The binder covers a broad surface of a VOC family protein from Pseudomonadota, formed mostly by β-strands and bordered by loops and the C-terminus of the target sequence, which may represent one domain. Aromatic and aliphatic side chains lie among charged ones across this surface. The starting design, a helical minibinder of 83 residues, lays its third helix over the strands.

Target sequence: MIAEFEKVVVDVPDLERGLEFWGKLTGLEPGYVDPAGKFMGLGRKTTDGDVNSVILLQHVDHMGSGGSTHIDLKVKDVEAAIPKIEAMGGKLKKTPAFYPDQQSALLEWAVMQDPWGTPFCIIRSPV

Starting design: SYRAALRELRELMQEAASPADIRRRFLALMARLRREGASPELLARLREKFQHLISHFAAVAYNEAGFGVGGPLSPEAERRRRQ

Backbone model:
């Protein structure tokens, strides 16, 4: 296994309507609510009673004609994962970077594509 | 206990002023728990949960790099914008 599934990010123009649609469709529970109002998470309760998000709704001001979703995958090592994914027919779309910056990094991340051009992120926490 | 540590972790996520502040508070929490004798298993579990909680910042980074925001304008929207 090269990467673990983390979550799917789904763009919505209205977080409350998005929560209603995806919650009713999937039966997933709200758990994460971003203090800045940009995200809402949907997931399943863990044995500790917490909710780990499987779908992260992201507010966008304007939707593209086909909508937008992308998959986030967790990896142990971003640099090492890239050639392994490329060997499977993937492509590197954006070279690794730290967020928000290298000194204060919460994440190391890169953007990959599957063989047909579908983008996805690989992420690691350097913390 | 893990449940108490998880509560502290959720609190720091809500109270922190910035991503840098999240990082500082998390490192301080881990250091304190280690000094208090927390098991390696508890620390690993808490770290894994932290990774889940901060993973939404990947979406922020993705958008800031220009990959996420809606996608290109439709041909109809382009024509309206040019009017």
């Amino acid at each position: 296994m090269i990467a673990e599934f983390e979550k799917v990010v789904v763009d919505v123009p209205d977080l409350e309507r998005g929560l209603e649609f995806w919650g009713k469709l999937t039966g997933l529970e709200p758990g994460y609510v971003d203090p800045a109002g940009k995200f809402m998470g949907l997931g399943r309760k863990t044995t500790d009673g917490d909710v780990n998000s499987v779908i992260l709704l992201q507010h966008v001001d304007h939707m593209g004609s086909g909508g937008s979703t992308h998959i986030d995958l967790k990896v142990k090592d971003v640099e090492a994962a890239i050639p392994k994914i490329e060997a499977m027919g993937g492509k590197l779309k954006k070279t690794p970077a730290f967020y928000p910056d290298q000194q204060s990094a919460l994440l190391e991340w890169a953007v990959m594509q599957d063989p047909w051009g579908t983008p996805f992120c690989i992420i690691r926490s350097p913390v | 206990s893990y449940r108490a540590a998880l509560r502290e972790l959720r609190e720091l996520m809500q109270e922190a002023a910035s991503p840098a502040d999240i990082r500082r508070r998390f490192l301080a929490l881990m250091a304190r728990l280690r000094r208090e004798g927390a098991s390696p298993e508890l620390l690993a579990r808490l770290r894994e949960k932290f990774q889940h909680l901060i993973s939404h910042f990947a979406a922020v980074a993705y958008n800031e790099a220009g990959f996420g925001v809606g996608g290109p304008l439709s041909p109809e929207a382009e024509r309206r914008r040019r009017q």

All structures and binding outcomes here are computed predictions, with no affinity measurements behind them. Each round makes substitutions in the binder and compares the result with the working design, the best one so far.

## Round 1: H56V/A61E

Binder His56 hydrogen-bonds to target Tyr32 and packs against Phe39 and Leu56, while binder Ala61 rests on target Tyr99 and Trp109. Predicted binding is essentially unchanged, and the pair is not kept. Valine gives up the hydrogen bond, but both new side chains retain the old packing partners, which may explain the tolerance.

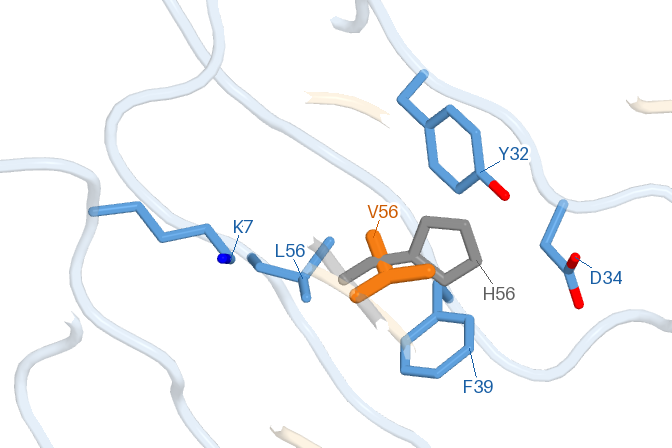
H56V near target Tyr32, Phe39 and Leu56, with the old side chain gray, the new one orange and target residues blue. Dashes in these pictures mark polar contacts in a single prediction; the text goes by what most predictions agree on, which may be fewer bonds.

## Round 2: Y62P

Binder Tyr62 sits against target His70, Trp109, Val111 and Cys121. Proline is predicted to diminish binding sharply and is discarded. No reliable bound arrangement emerges, probably because proline both removes a large ring and disrupts the helix's backbone hydrogen bonding.

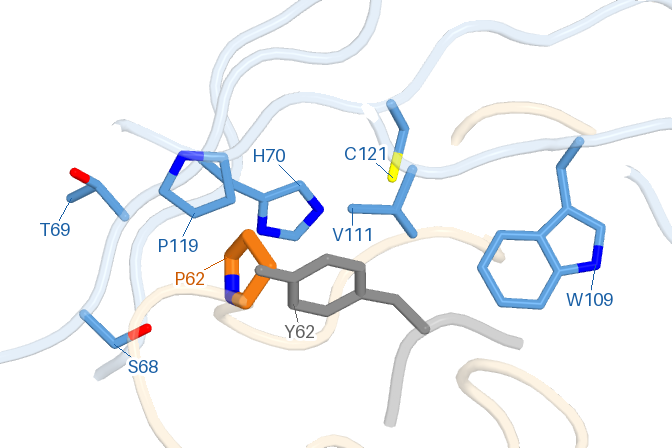
Y62P laid onto the earlier pose, near target His70, Trp109, Val111 and Cys121.

## Round 3: H56I/Y62E/N63I/F67M

Alongside binder His56 and Tyr62, this round replaces Asn63, which hydrogen-bonds to target Gln58, and Phe67, which lies against target Lys93, Lys94 and Val111. The variant is far inferior by the score and is dropped. It cannot be placed with confidence. A carboxylate in Tyr62's largely nonpolar site is a plausible cause, though the four effects are inseparable.

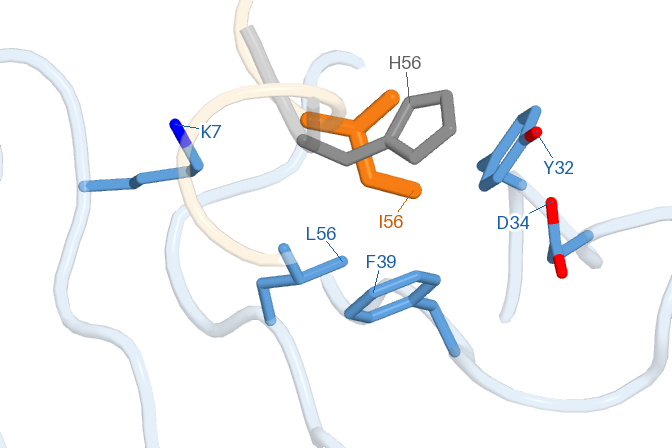
H56I near target Tyr32, Phe39 and Leu56.

## Round 4: P19L/K49R

Binder Pro19 touches target Tyr99, Pro100 and Leu106. Binder Lys49 forms a salt bridge with target Asp50 and a hydrogen bond with Asn52. The pair is predicted to boost binding and enters the working design. Leu19 keeps proline's partners, while Arg49 keeps lysine's and adds a hydrogen bond to the target Val51 backbone. Arginine's broader array of donors may suit this polar patch, but either substitution could be responsible.

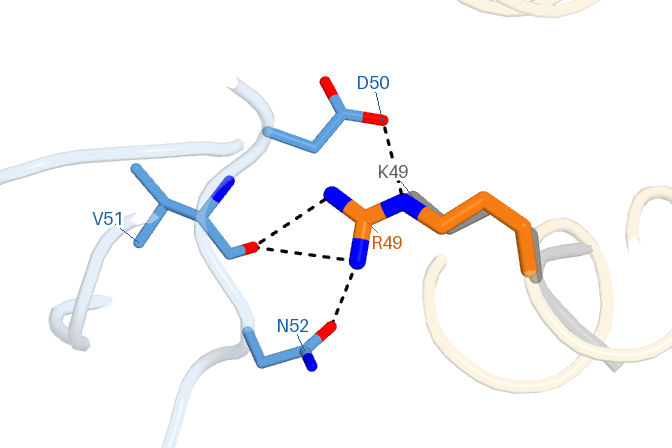
K49R with target Asp50, Val51 and Asn52.

## Round 5: Y62W

Binder Tyr62, in its site between target His70, Trp109, Val111 and Cys121, becomes tryptophan. This design is expected to be a weaker binder, so tyrosine stays. The indole reaches target Pro119 and Phe120 but loses Trp109, suggesting that the larger ring fits less well despite its new neighbors.

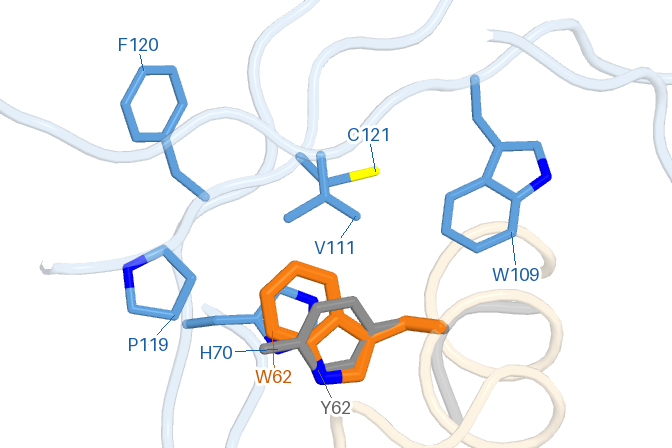
Y62W among target His70, Trp109, Val111, Pro119, Phe120 and Cys121.

## Round 6: E64P

In the working design, binder Glu64 forms a salt bridge with target Lys38 and both hydrogen-bonds to and packs against Tyr99. The variant is predicted to bind much worse and is rejected. Its position on the target is unresolved. Proline cannot make those polar contacts and probably distorts the third helix too.

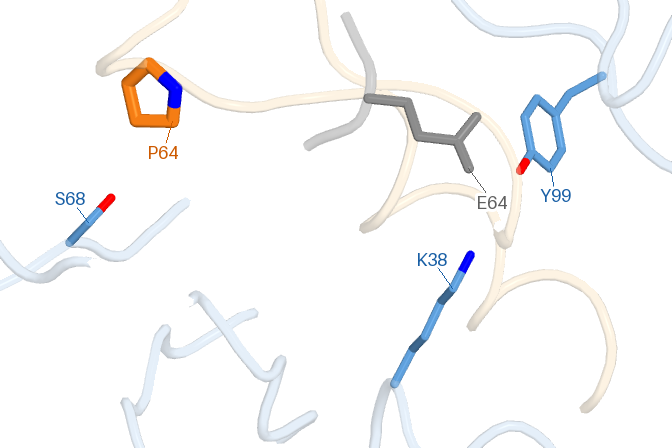
E64P laid onto the earlier pose, near target Lys38, Ser68 and Tyr99.

## Round 7: Y62W/V69P

Tryptophan again replaces binder Tyr62, now together with proline at loop residue Val69, which touches target Met63. The pair is about level by the score and is not adopted. Trp62 makes the same contacts as in round 5, while Pro69 adds target Val60 and Ser68. Since tryptophan alone is unfavorable, the proline appears to compensate, perhaps by stiffening the loop.

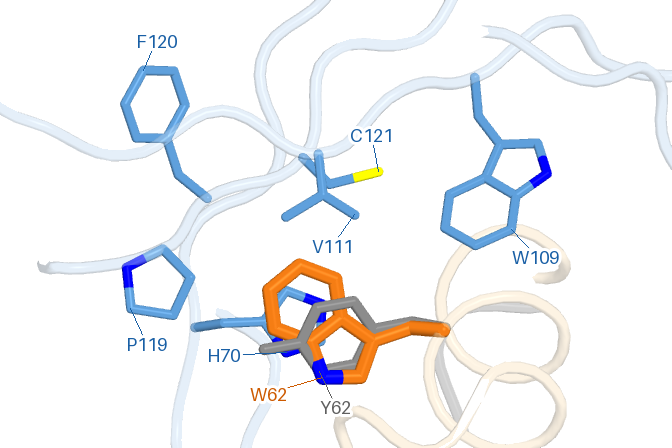
Y62W near target His70, Trp109, Val111 and Pro119.

## Round 8: A28E/H56A

Binder Ala28 has no persistent target contact. Binder His56 now lies among target Lys7, Tyr32, Phe39, Ser53 and Leu56, hydrogen-bonding to Ser53. The pair is predicted to diminish binding greatly and is set aside. No dependable complex forms. Alanine probably leaves the histidine's site underfilled, although Glu28 may contribute.

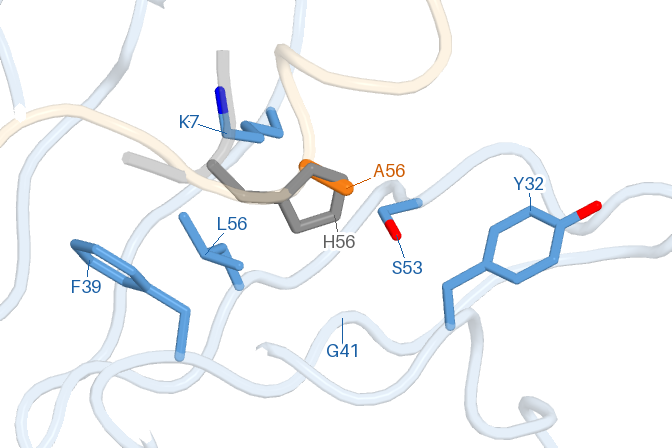
H56A near target Lys7, Tyr32, Phe39, Ser53 and Leu56.

## Round 9: R47Q

Binder Arg47 hydrogen-bonds to the backbone of Val127, the target's last residue. Glutamine is inferior by the score, and arginine is retained. The hydrogen bond survives, so the local contact does not explain the decline. A positive charge may be useful near the C-terminal carboxylate of the modelled chain.

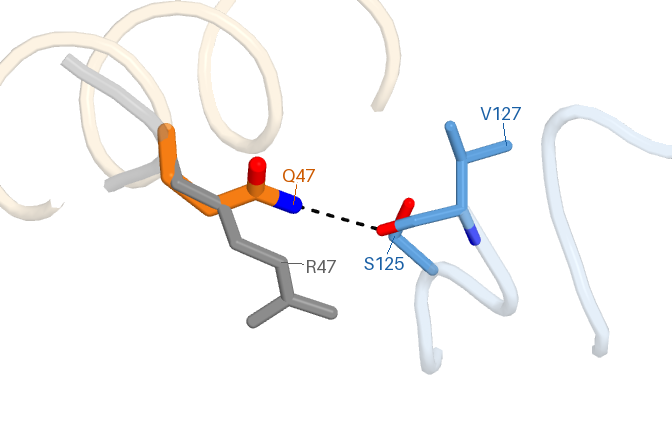
R47Q beside target Ser125 and Val127.

## Round 10: I54V/F67Y/V69P/L73N

Binder Ile54 packs against target Leu106 and Leu107, Phe67 against target Lys93, Lys94 and Val111, and Val69 against target Met63. Binder Leu73 makes no lasting contact. The result is expected to be a stronger binder and becomes the working design.

Tyr67 hydrogen-bonds to the target Lys93 backbone while still packing on Lys94 and Val111. Pro69 meets target Val60, Val54 keeps target Leu106, and Asn73 stays clear of the target. The new hydrogen bond and a more rigid loop are plausible contributors, the latter consistent with round 7, but no substitution is isolated.

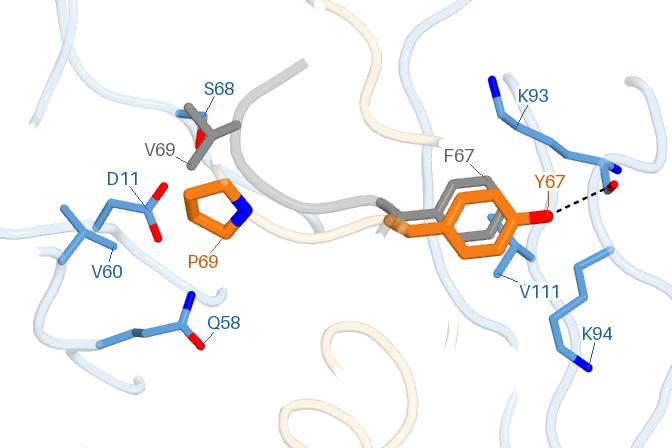
V69P and F67Y with target Val60, Ser68, Lys93, Lys94 and Val111.

## Round 11: L6I/F50Q/E64M/E78K

Binder Leu6 contacts target Asp50, and binder Phe50 contacts target Leu106 and Val127. Binder Glu64 hydrogen-bonds to target Tyr99, and binder Glu78 pairs with target Lys93. The set is predicted to bind far worse and is not carried forward. Ile6, Gln50 and Met64 only graze the target, and Lys78 puts a positive charge beside target Lys93. Lost packing and charge repulsion probably both contribute.

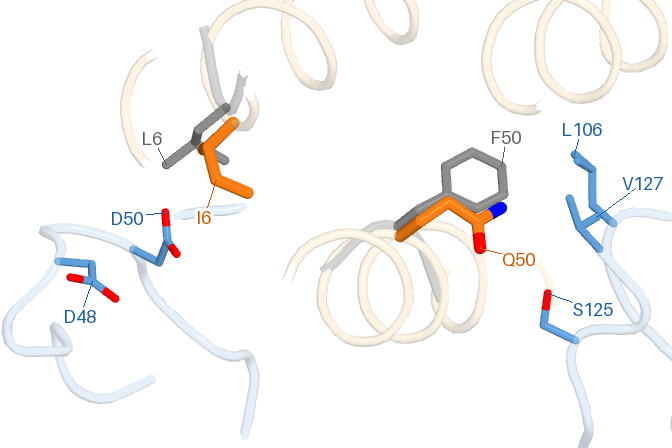
F50Q and L6I near target Asp48, Asp50, Leu106, Ser125 and Val127.

## Round 12: A61I

Binder Ala61 presents a methyl group to target Tyr99 and Trp109. Isoleucine is predicted to diminish binding, so alanine remains. Ile61 touches both rings, but binder Tyr62 loses target Trp109 and binder Glu64 loses target Tyr99. A rigid, branched side chain may displace these neighbors, whereas the flexible glutamate tolerated in round 1 could bend away.

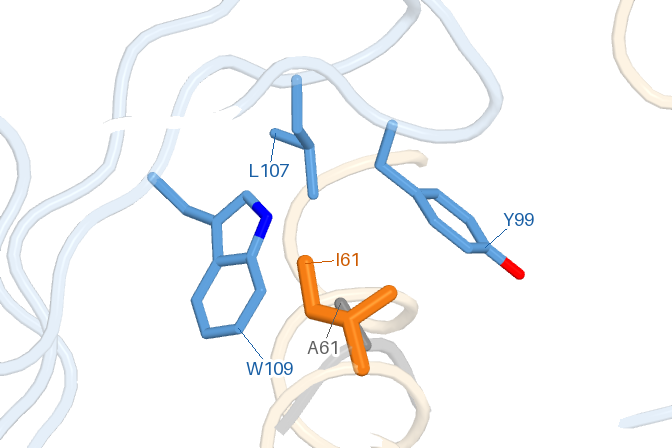
A61I with target Tyr99, Leu107 and Trp109.

## Round 13: R3Y/A59K/A65F/P69H

Binder Arg3 brushes target Thr47 and Asp48, and binder Ala59 touches target Phe39. Binder Ala65 meets target Lys94 and Trp109, and binder Pro69 meets target Val60. By the score the variant is markedly inferior, and it is discarded.

All four new residues find target partners: Tyr3 has Asp48, Lys59 adds Val9 and Gln58, Phe65 keeps alanine's pair, and His69 hydrogen-bonds to the Gly64 backbone. However, binder Tyr62 loses target Trp109, and binder Tyr67 loses its hydrogen bond. Enlarging two interface alanines may crowd the helix out of position.

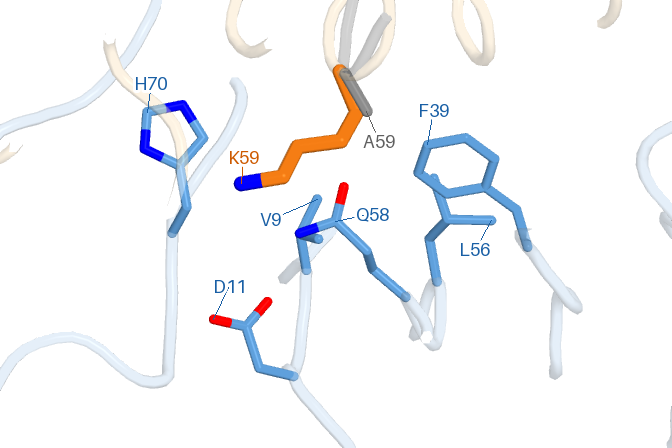
A59K near target Val9, Phe39, Leu56 and Gln58.

## Round 14: E11R

Binder Glu11, in the first helix, has no regular target partner. Reversing its charge leaves predicted binding about the same, and the substitution is not kept. Arg11 also makes no sustained contact, which probably explains the indifference.

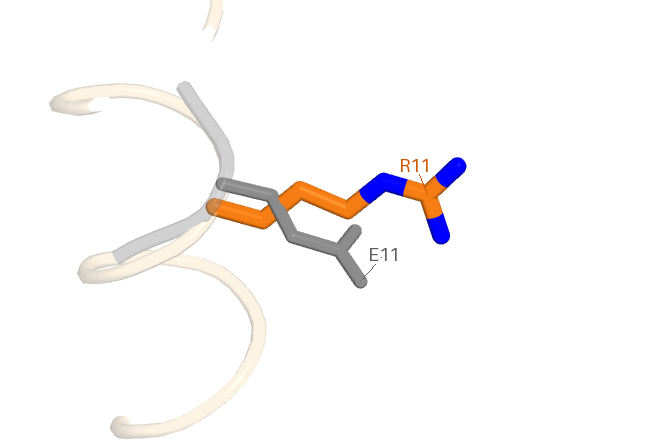
E11R, with no target residue close enough to be drawn.

## Round 15: H56Q

Binder His56 packs against target Lys7, Tyr32, Ser53 and Leu56 and hydrogen-bonds to Ser53. With glutamine, the design is expected to be a much weaker binder, so histidine stays. The binder shifts: Gln56 touches target Asn52 and hydrogen-bonds with Ser53 but leaves Lys7, Tyr32 and Leu56. Given that valine kept its packing in round 1, filling this site seems to matter more than hydrogen bonding.

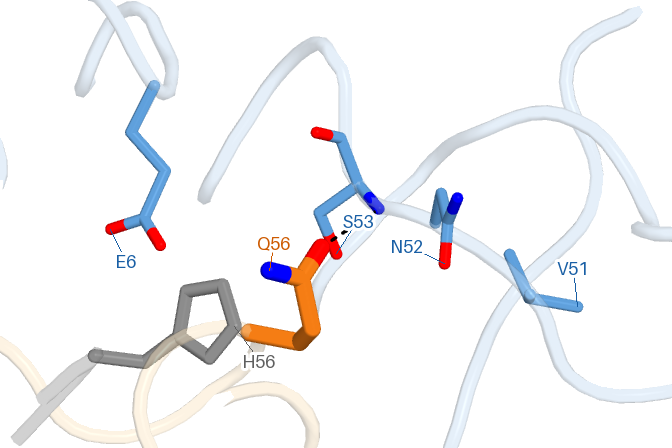
H56Q with the old binder laid onto the new pose, near target Glu6, Val51, Asn52 and Ser53.

## Round 16: R23I/A61P/Y62W/N73S

Binder Arg23 touches target Ser104 and Val127 and hydrogen-bonds to the Ala105 backbone. Binder Ala61 and Tyr62 both contact target Trp109, while binder Asn73 has no stable partner. The combination is predicted to bind much worse and is dropped. No convincing binding mode is found. A proline within the helix, the lost arginine hydrogen bond and the previously unfavorable tryptophan could all contribute.

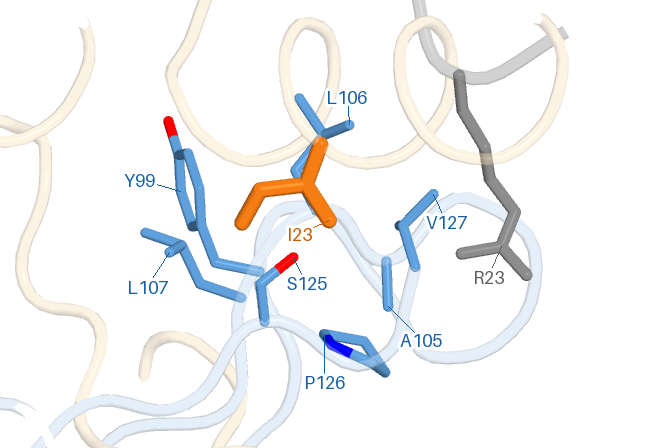
R23I laid onto the earlier pose, near target Ala105, Leu106 and Val127.

## Round 17: S55Y/A61Y

Binder Ser55 hydrogen-bonds to target Glu6 and Lys7, and binder Ala61 lies against target Tyr99 and Trp109. Two tyrosines are predicted to diminish binding severely, and neither is kept. Tyr55 extends to target Lys74 and Ile123 through Ser125 but loses the hydrogen bond to Glu6, while Tyr61 adds target Ala97. As in round 12, binder Tyr62 and Glu64 lose target Trp109 and Tyr99, respectively, suggesting crowding.

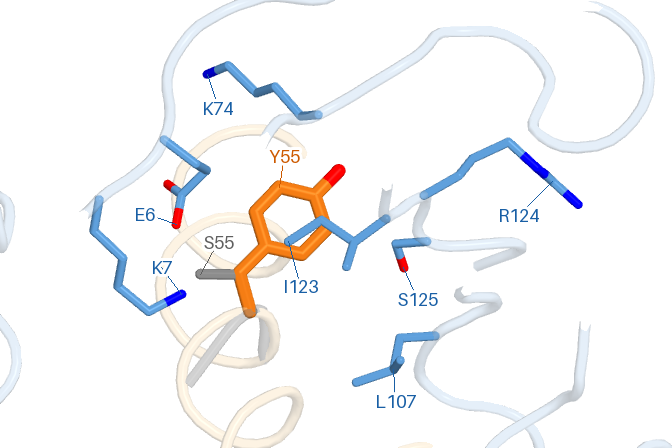
S55Y among target Glu6, Lys7, Lys74, Ile123, Arg124 and Ser125.

## Round 18: M30R

Binder Met30, in the second helix, has no consistent target contact. Arginine is superior by the score and joins the working design. It only skims target Val127, while binder Met13 and Leu53 gain contacts with target Tyr32. Arg30's marginal contact hardly explains the gain, though attraction to the target's C-terminus would fit round 9.

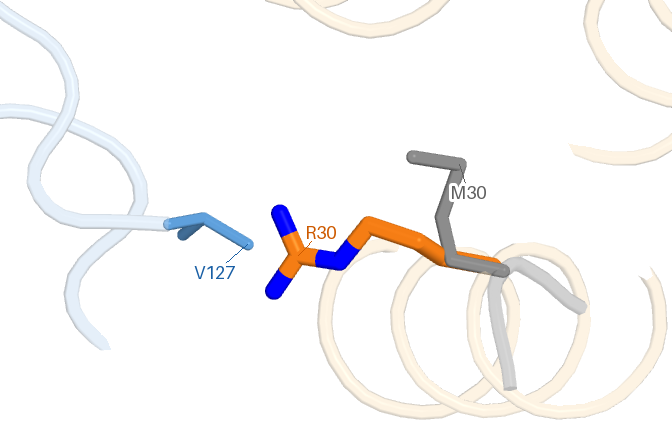
M30R near target Val127.

## The resulting design

The best design carries P19L/M30R/K49R/I54V/F67Y/V69P/L73N. It is predicted to bind far better than the starting design, with a confidently modelled interface.

Final design: SYRAALRELRELMQEAASLADIRRRFLALRARLRREGASPELLARLRERFQHLVSHFAAVAYNEAGYGPGGPNSPEAERRRRQ

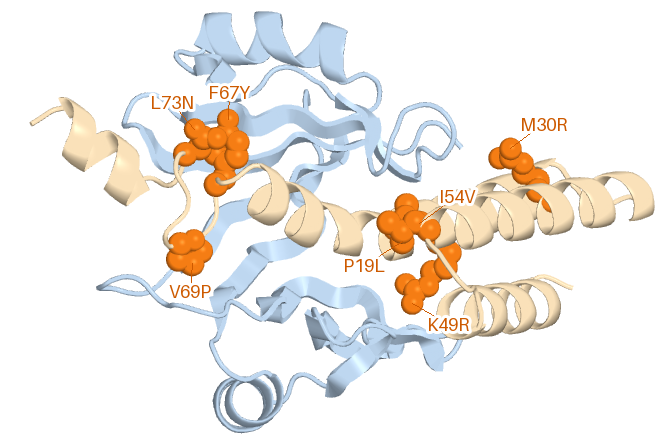
The final complex, with the target pale blue, the binder pale orange and side chains that differ from the start as orange spheres.

## What the predictions favor

The binder's third helix carries most of the interface. The predictions favor histidine at binder position 56, filling the site around target Tyr32, Phe39 and Leu56, and tyrosine at 62, against target His70, Trp109, Val111 and Cys121. Alanine suits position 61. Small residues also appear preferable at 55, 59 and 65, and phenylalanine at 50, although these were changed only in combination.

Around this core, the favored binder has Arg49 at target Asp50, Arg23, Arg30 and Arg47 toward the target's C-terminus, Glu64 at target Tyr99 and Glu78 at target Lys93. Leu19 packs on target Leu106, and Tyr67 and Pro69 hold the binder's loop against the target. Of the adopted substitutions, only M30R was tested alone.

The predictions argue against proline within the third helix, rigid bulk at binder position 61, alanine or glutamine at 56 and, more tentatively, a positive charge facing target Lys93. Extra contacts from a larger side chain seldom pay off here when they displace the packing already in place.